Ranking nanobody variants against a DUF1870 protein

The target is a DUF1870 domain-containing protein from Enterobacterales.

Target sequence: MNNFELKQLRKLLFLSPSEAAEEIGNVETRTWQRWEKGERAIPLDVISKIQMLALTRQERLSVEPDSNDYNYQYIELFDDFINVSGVKSIVKWRLAQSVAAQLLLERESEAWRMEEIIQDEG

Starting nanobody: DVQLVESGGGLVQAGGSLRLSCAASGFTVGKATMYWGRQAPGKGREWVSFIFSKGGRTAYASSVKGRFTISRDNAKNTLYLQMNNLKPEDTALYYCAKLDDRSLADWFSWGQGTQVTVSS

In silico complex, binder last:
Amino acid sequence: MNNFELKQLRKLLFLSPSEAAEEIGNVETRTWQRWEKGERAIPLDVISKIQMLALTRQERLSVEPDSNDYNYQYIELFDDFINVSGVKSIVKWRLAQSVAAQLLLERESEAWRMEEIIQDEG
Amino acid sequence: DVQLVESGGGLVQAGGSLRLSCAASGFTVGKATMYWGRQAPGKGREWVSFIFSKGGRTAYASSVKGRFTISRDNAKNTLYLQMNNLKPEDTALYYCAKLDDRSLADWFSWGQGTQVTVSS
Repeated sequence: MNNFELKQLRKLLFLSPSEAAEEIGNVETRTWQRWEKGERAIPLDVISKIQMLALTRQERLSVEPDSNDYNYQYIELFDDFINVSGVKSIVKWRLAQSVAAQLLLERESEAWRMEEIIQDEG
Repeated sequence: DVQLVESGGGLVQAGGSLRLSCAASGFTVGKATMYWGRQAPGKGREWVSFIFSKGGRTAYASSVKGRFTISRDNAKNTLYLQMNNLKPEDTALYYCAKLDDRSLADWFSWGQGTQVTVSS
């Protein structure tokens, strides 16, 4: 995996450089940015972690939509994600957003039409 | 309840082969997305091979592609990892995992692992 692929996978996962640096790399943001610029080799454990997240995202996209299935819910605020899921994980929150965003037009469930609901209220 | 039990690990010389098994209960292997991971001494966990629930598509880490093959036997409810042309860097605790389809809290159920040691 090269620096271009690292950057594109991070963006696909909806992670900012600072979030990816902290949650995947366990490094400062500057170090992560140097990996994306090709100025430093990407550690193998970082490559494995981001590839695993991308594969998990791909699997979640294959799951059929269901009105009771939280894995398709777009939750805009991290605190709301914690309240709904009981999980304090930026990576899991962002992965859920990334999956939900990809499936936005395919969803027929009321739970996945949060943007339409907001427009109707306001 | 989901249970995953790995077997088939052992000591093998470089260039050799092993076949790992993951016996599953509490779910149907053929309908689940599953993977093999490994953890070498003093290193973090890394994914090795992935098999998707739909279509039976597979993925491999670049370090093992062309040498390892993931498969499943639905009649035995068992996941396999065929490991060929083994190298000392393949030495690790190997574990299988099941992706939980509908949990926001915990995405994977894990086995306890089986040790693979490759001598030069």

All structures and binding effects here are computed predictions, not measurements.

Q: The binder's F52, in CDR2, rests against target L55, Q58 and E59, and its L104, in CDR3, against target Y70, N71 and S85. Do F52N and L104I sacrifice predicted binding strength?

A: Yes, they do, so the starting design remains the incumbent, the best so far. The variant cannot be placed reliably on the target. Losing an aromatic surface may matter, but this step cannot separate the two substitutions.

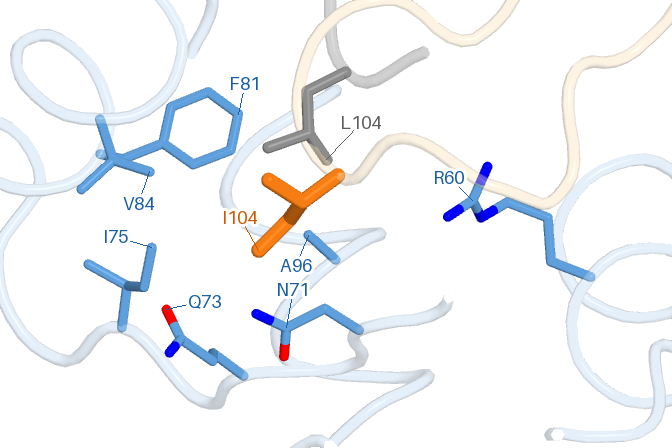
L104I, with the old side chain gray, the new one orange and target residues, including N71, F81 and V84, blue. Dashes in these pictures mark polar contacts in a single prediction; only those that persist from model to model count as bonds in the text.

Q: In the binder's CDR3, D100 and D101 both make backbone hydrogen bonds to target R60. After D100F and D101P, does predicted binding go down?

A: No, it goes up, and this variant becomes the incumbent. F100 only grazes R60, while P101 keeps its backbone bond and nestles against target R60 and V63. Binder S53, L99 and W107 gain contacts, though binder R102 loses its salt bridge to target D66. Proline may stiffen the loop in a useful shape, but either substitution could be responsible.

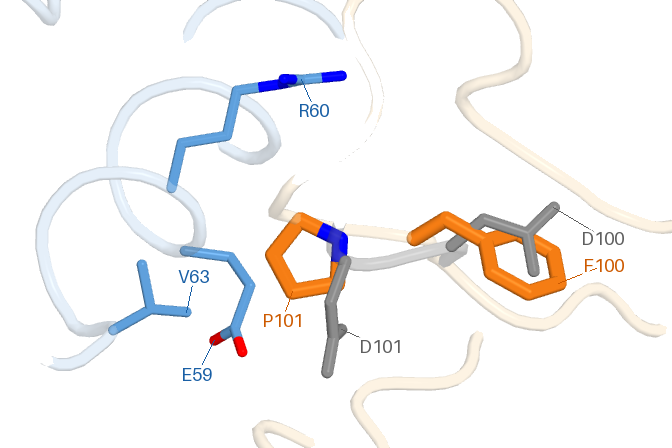
D100F and D101P beside target E59, R60 and V63.

Q: Binder F50, in CDR2, lies against target M52 and L55, while binder R102, in CDR3, touches target V63 and forms a salt bridge with D69. Would F50H with R102S hurt the binder's grip?

A: Yes, predicted binding weakens greatly, and no dependable bound arrangement emerges. Histidine is more polar than phenylalanine and probably suits that greasy patch poorly, though R102S may contribute.

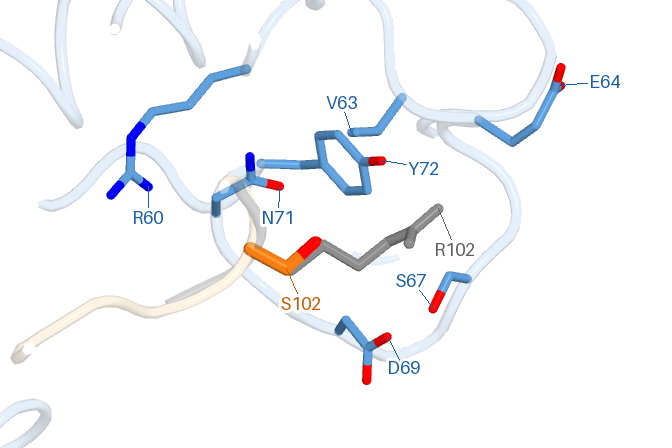
R102S laid onto the incumbent's pose, near target V63, D69 and N71.

Q: The binder's W107, in CDR3, sits among target L53, T56, K92 and L95. Does W107F cost binding strength?

A: Yes, predicted strength falls. F107 makes no lasting contact, and binder R102 switches its salt bridge from target D69 to D66. A single ring seems too small to span the surface that tryptophan covers.

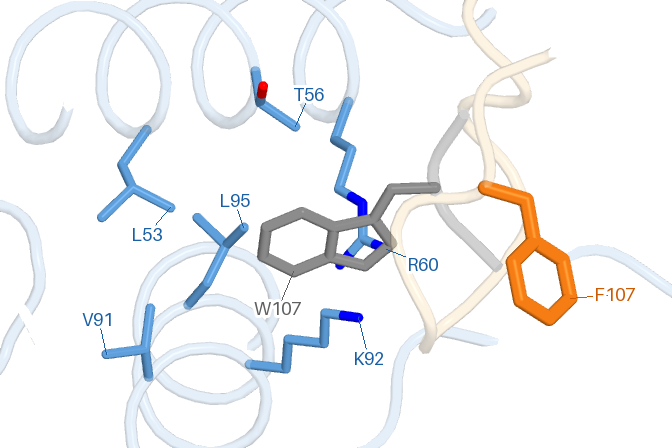
W107F among target L53, T56, K92 and L95.

Q: Binder P101 meets target R60 and V63, and binder W107 covers the patch around target L53 and L95. After P101H and W107Q, does binding drop?

A: Yes, it is predicted to drop sharply, with no trustworthy picture of the complex. Losing both proline's rigidity and tryptophan's broad face may leave CDR3 poorly anchored.

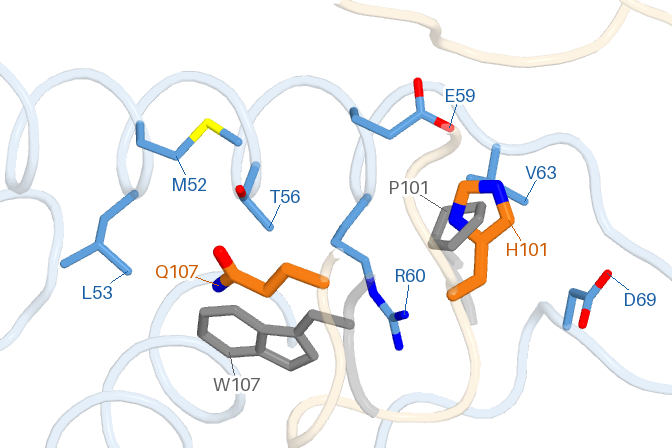
P101H and W107Q with target L53, T56, R60 and V63.

Q: Would W107S, replacing the binder's large ring against target L53, T56, K92 and L95, loosen its grip?

A: Yes, binding is expected to be far weaker, and the nanobody's position becomes uncertain. Small, polar serine presumably cannot replace the nonpolar surface that tryptophan buries.

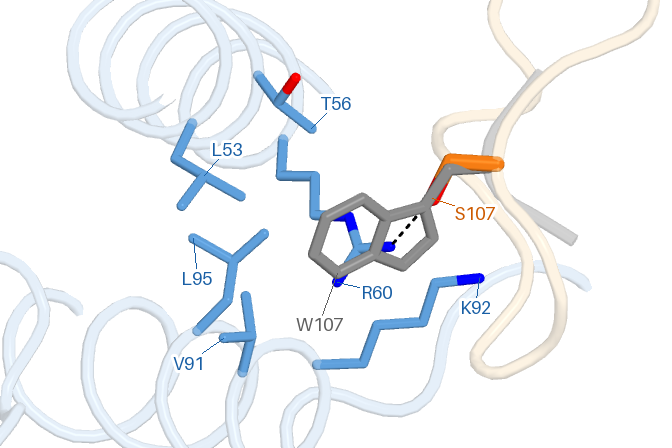
W107S among target L53, T56, K92 and L95.

Q: In the binder's CDR3, L99 touches target T56 and E59, and F108 touches target M52. Do L99K and F108Q sacrifice binding strength?

A: Yes, the predicted loss is large. Lysine could in principle pair with E59, but there is no reliable structure to show it. Making both hydrophobic contacts polar is a plausible cause.

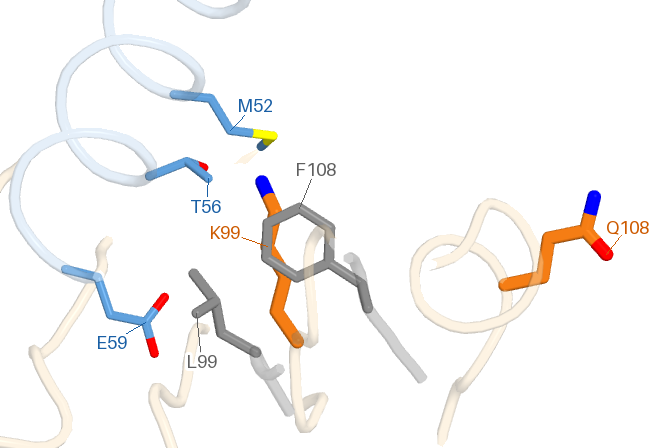
L99K and F108Q beside target M52, T56 and E59.

Q: In the incumbent, binder F52 leans on target L55 and Q58. After F52N alone, does binding go down?

A: Yes, predicted binding goes down. N52 merely brushes target E59. Binder Y35 and F50 trade their contacts with target M52 and L55 for T56 and E59, and binder S53 loses its hydrogen bond to E59. The ring at 52 appears to help seat its neighbors too.

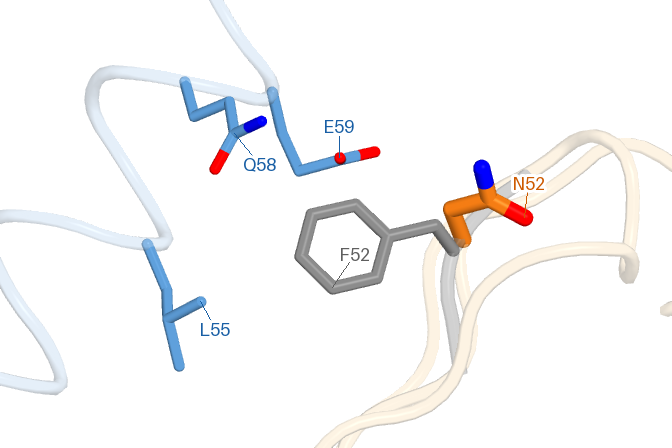
F52N beside target L55, Q58 and E59.

Q: Binder F50 presses against target M52 and L55. Would F50L hurt the binder's hold?

A: Yes, modelled binding is much weaker. L50 has no consistent contact, and binder W47, F52 and L99 lose some of their packing. Leucine is hydrophobic too, so the reach and flat shape of the ring probably matter.

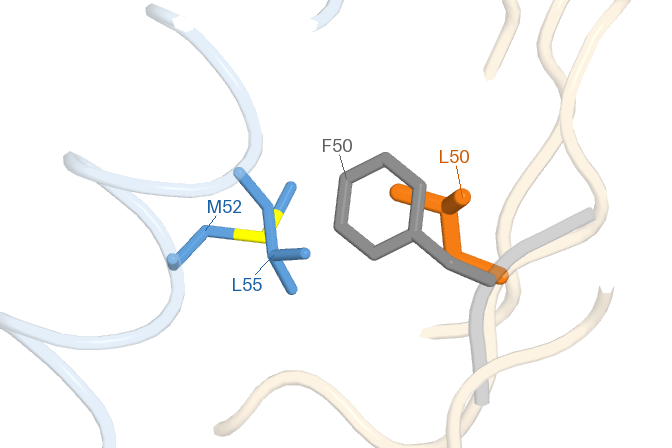
F50L beside target M52 and L55.

Q: Binder R102 touches target V63 and pairs with D69, while binder W107 contacts target L53, T56, K92 and L95. Do R102W and W107E give up binding strength?

A: Yes, predicted strength declines. W102 lies against target V63, D69 and Y70. E107 forms a salt bridge with target R60 and still touches K92, but binder A105 loses its backbone bond to that lysine. The new contacts may partly offset the missing ring at 107.

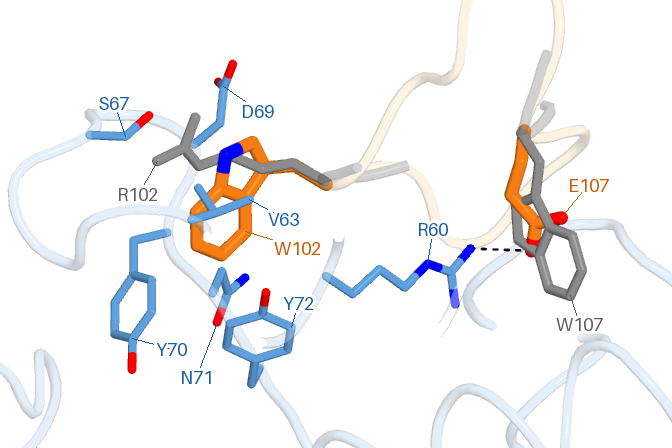
R102W and W107E with target R60, V63, D69 and Y70.

Q: Binder W107 reaches from target L53 and T56 across to K92 and L95. After W107V, does binding fall?

A: Yes, it falls steeply in the prediction, and the nanobody finds no convincing placement. Valine is nonpolar but short, which suggests that this site needs size as well as greasiness.

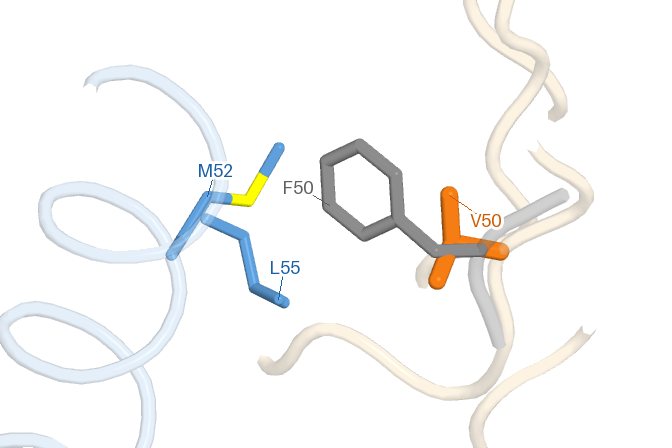
F50V beside target M52 and L55.

Q: That close relative of leucine, valine, is also tried in place of binder F50, which contacts target M52 and L55, in the step that comes just before W107V. Would F50V weaken the grip?

A: Yes, it is predicted to weaken binding. V50 holds no stable contact, and binder S53, L99 and R102 lose interactions with target E59, T56 and D69, respectively. The missing ring is again the likely cause, though the contacts do not explain why valine costs less than leucine.

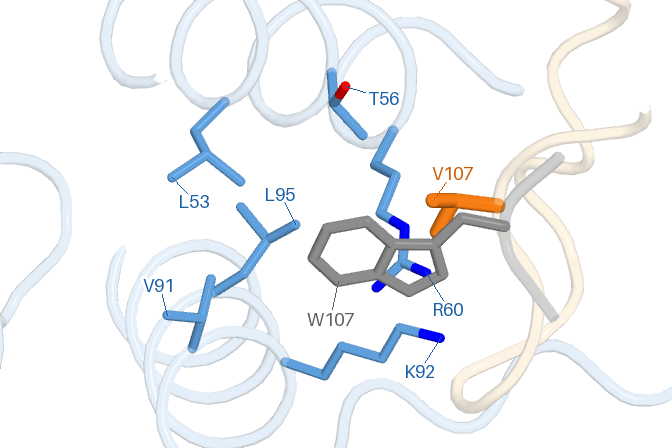
W107V among target L53, T56, K92 and L95.

Q: Binder Y35, in CDR1, touches target M52, and binder R102 touches target V63 and pairs with D69. Do Y35F and R102H sacrifice binding strength?

A: No, predicted strength improves, and both substitutions join the incumbent. F35 keeps the M52 contact, while H102 keeps V63 and exchanges the salt bridge for a hydrogen bond to target N71. Shedding a hydroxyl beside methionine may help, as may a more compact residue at 102, but neither is tested alone.

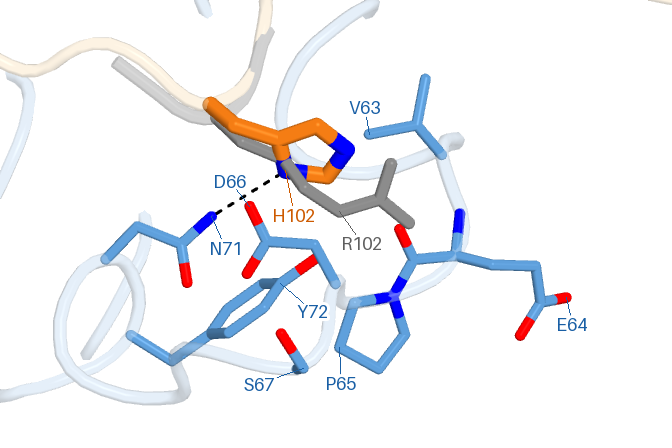
R102H near target V63, D66 and N71.

Q: Binder T33, in CDR1, touches target E59 and hydrogen bonds to it. After T33A, does binding go down?

A: No, predicted binding rises greatly, making this the incumbent. A33 still touches E59, and binder S53 gains a backbone hydrogen bond to that glutamate, while binder P101 loses its bond to target R60. The smaller side chain may let E59 settle against CDR2.

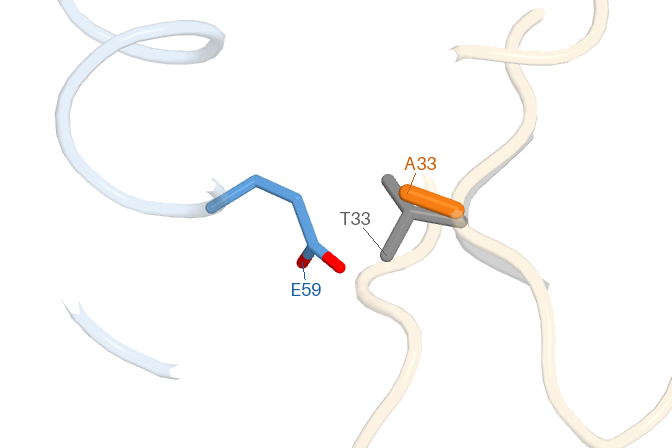
T33A beside target E59.

Q: Binder A33 touches target E59, and binder F52 lies along target L55, Q58 and E59. Would A33V with F52R hurt the binder's grip?

A: Yes, binding is expected to be much weaker. V33 still meets E59, and R52 touches Q58 and forms a salt bridge with E59. However, binder W47 and F50 lose hydrophobic contacts, and binder S53 loses its backbone bond. Although binder P101 gains contacts, crowding around E59 or the missing ring may outweigh the gains.

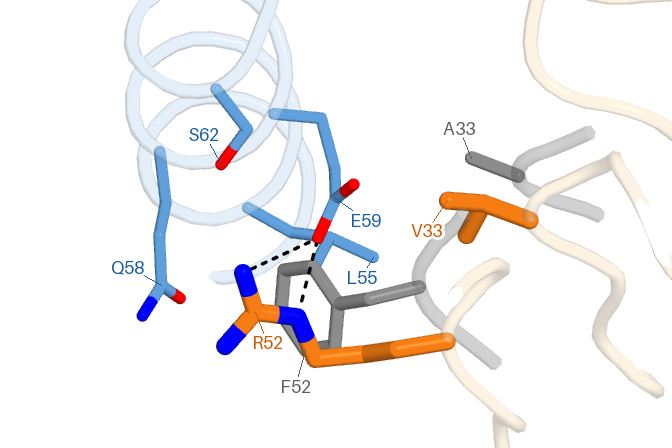
A33V and F52R with target L55, Q58, E59 and S62.

Q: Binder S53, in CDR2, hydrogen bonds to target E59, and binder F108 rests on target M52. Do S53V and F108S cost binding strength?

A: Yes, the predicted cost is large. V53 touches E59 without hydrogen bonding, S108 makes no persistent contact, and CDR3 loses packing against target R60, D66 and V87 despite regaining a backbone bond to R60. Both substitutions seem to mismatch their partners' polarity, though their shares are unknown.

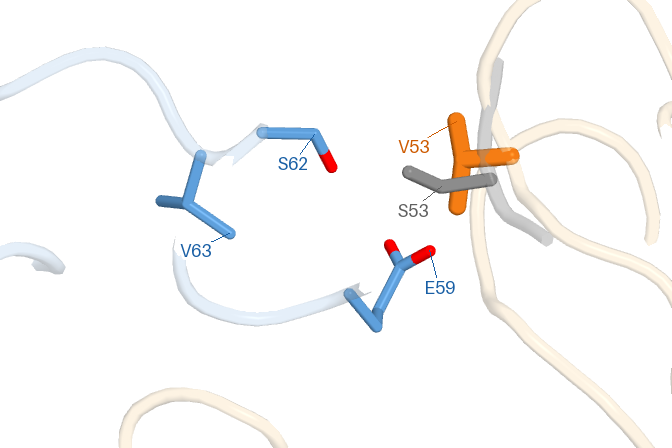
S53V beside target E59, S62 and V63.

The best design overall carries T33A, Y35F, D100F, D101P and R102H, and is predicted to bind far better than the start.

Final nanobody: DVQLVESGGGLVQAGGSLRLSCAASGFTVGKAAMFWGRQAPGKGREWVSFIFSKGGRTAYASSVKGRFTISRDNAKNTLYLQMNNLKPEDTALYYCAKLFPHSLADWFSWGQGTQVTVSS

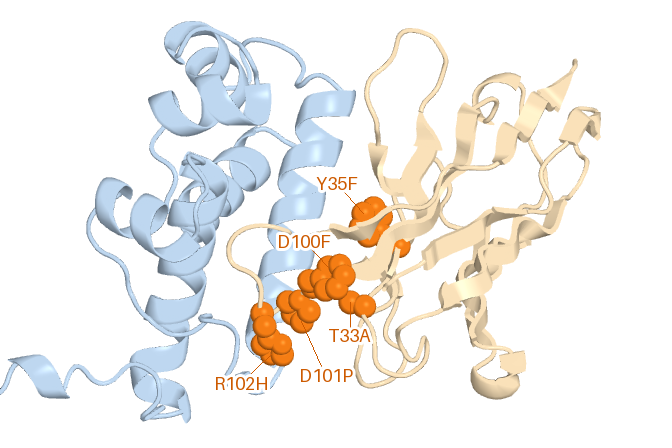
The final complex, with the target pale blue, the binder pale orange and side chains that differ from the start as orange spheres.

The predictions favor broad aromatic side chains against this target's helices. Binder F35, framework W47, F50, F52 and F108 cover the region around target M52 and L55, while binder W107 spans the patch between target L53 and L95. Single substitutions make the clearest case for keeping F50, F52 and W107.

Around target E59, they favor a small alanine at binder position 33 and, less certainly, a hydrogen-bonding serine at 53. In CDR3, P101 and H102 sit against target V63, though each is favored only as part of a pair, and the backbones of S103 and A105 bond to target R60 and K92.

They argue against shrinking the key rings or replacing them with aliphatic or polar side chains. Even variants that gain a salt bridge where one of those rings sat are predicted to bind less well.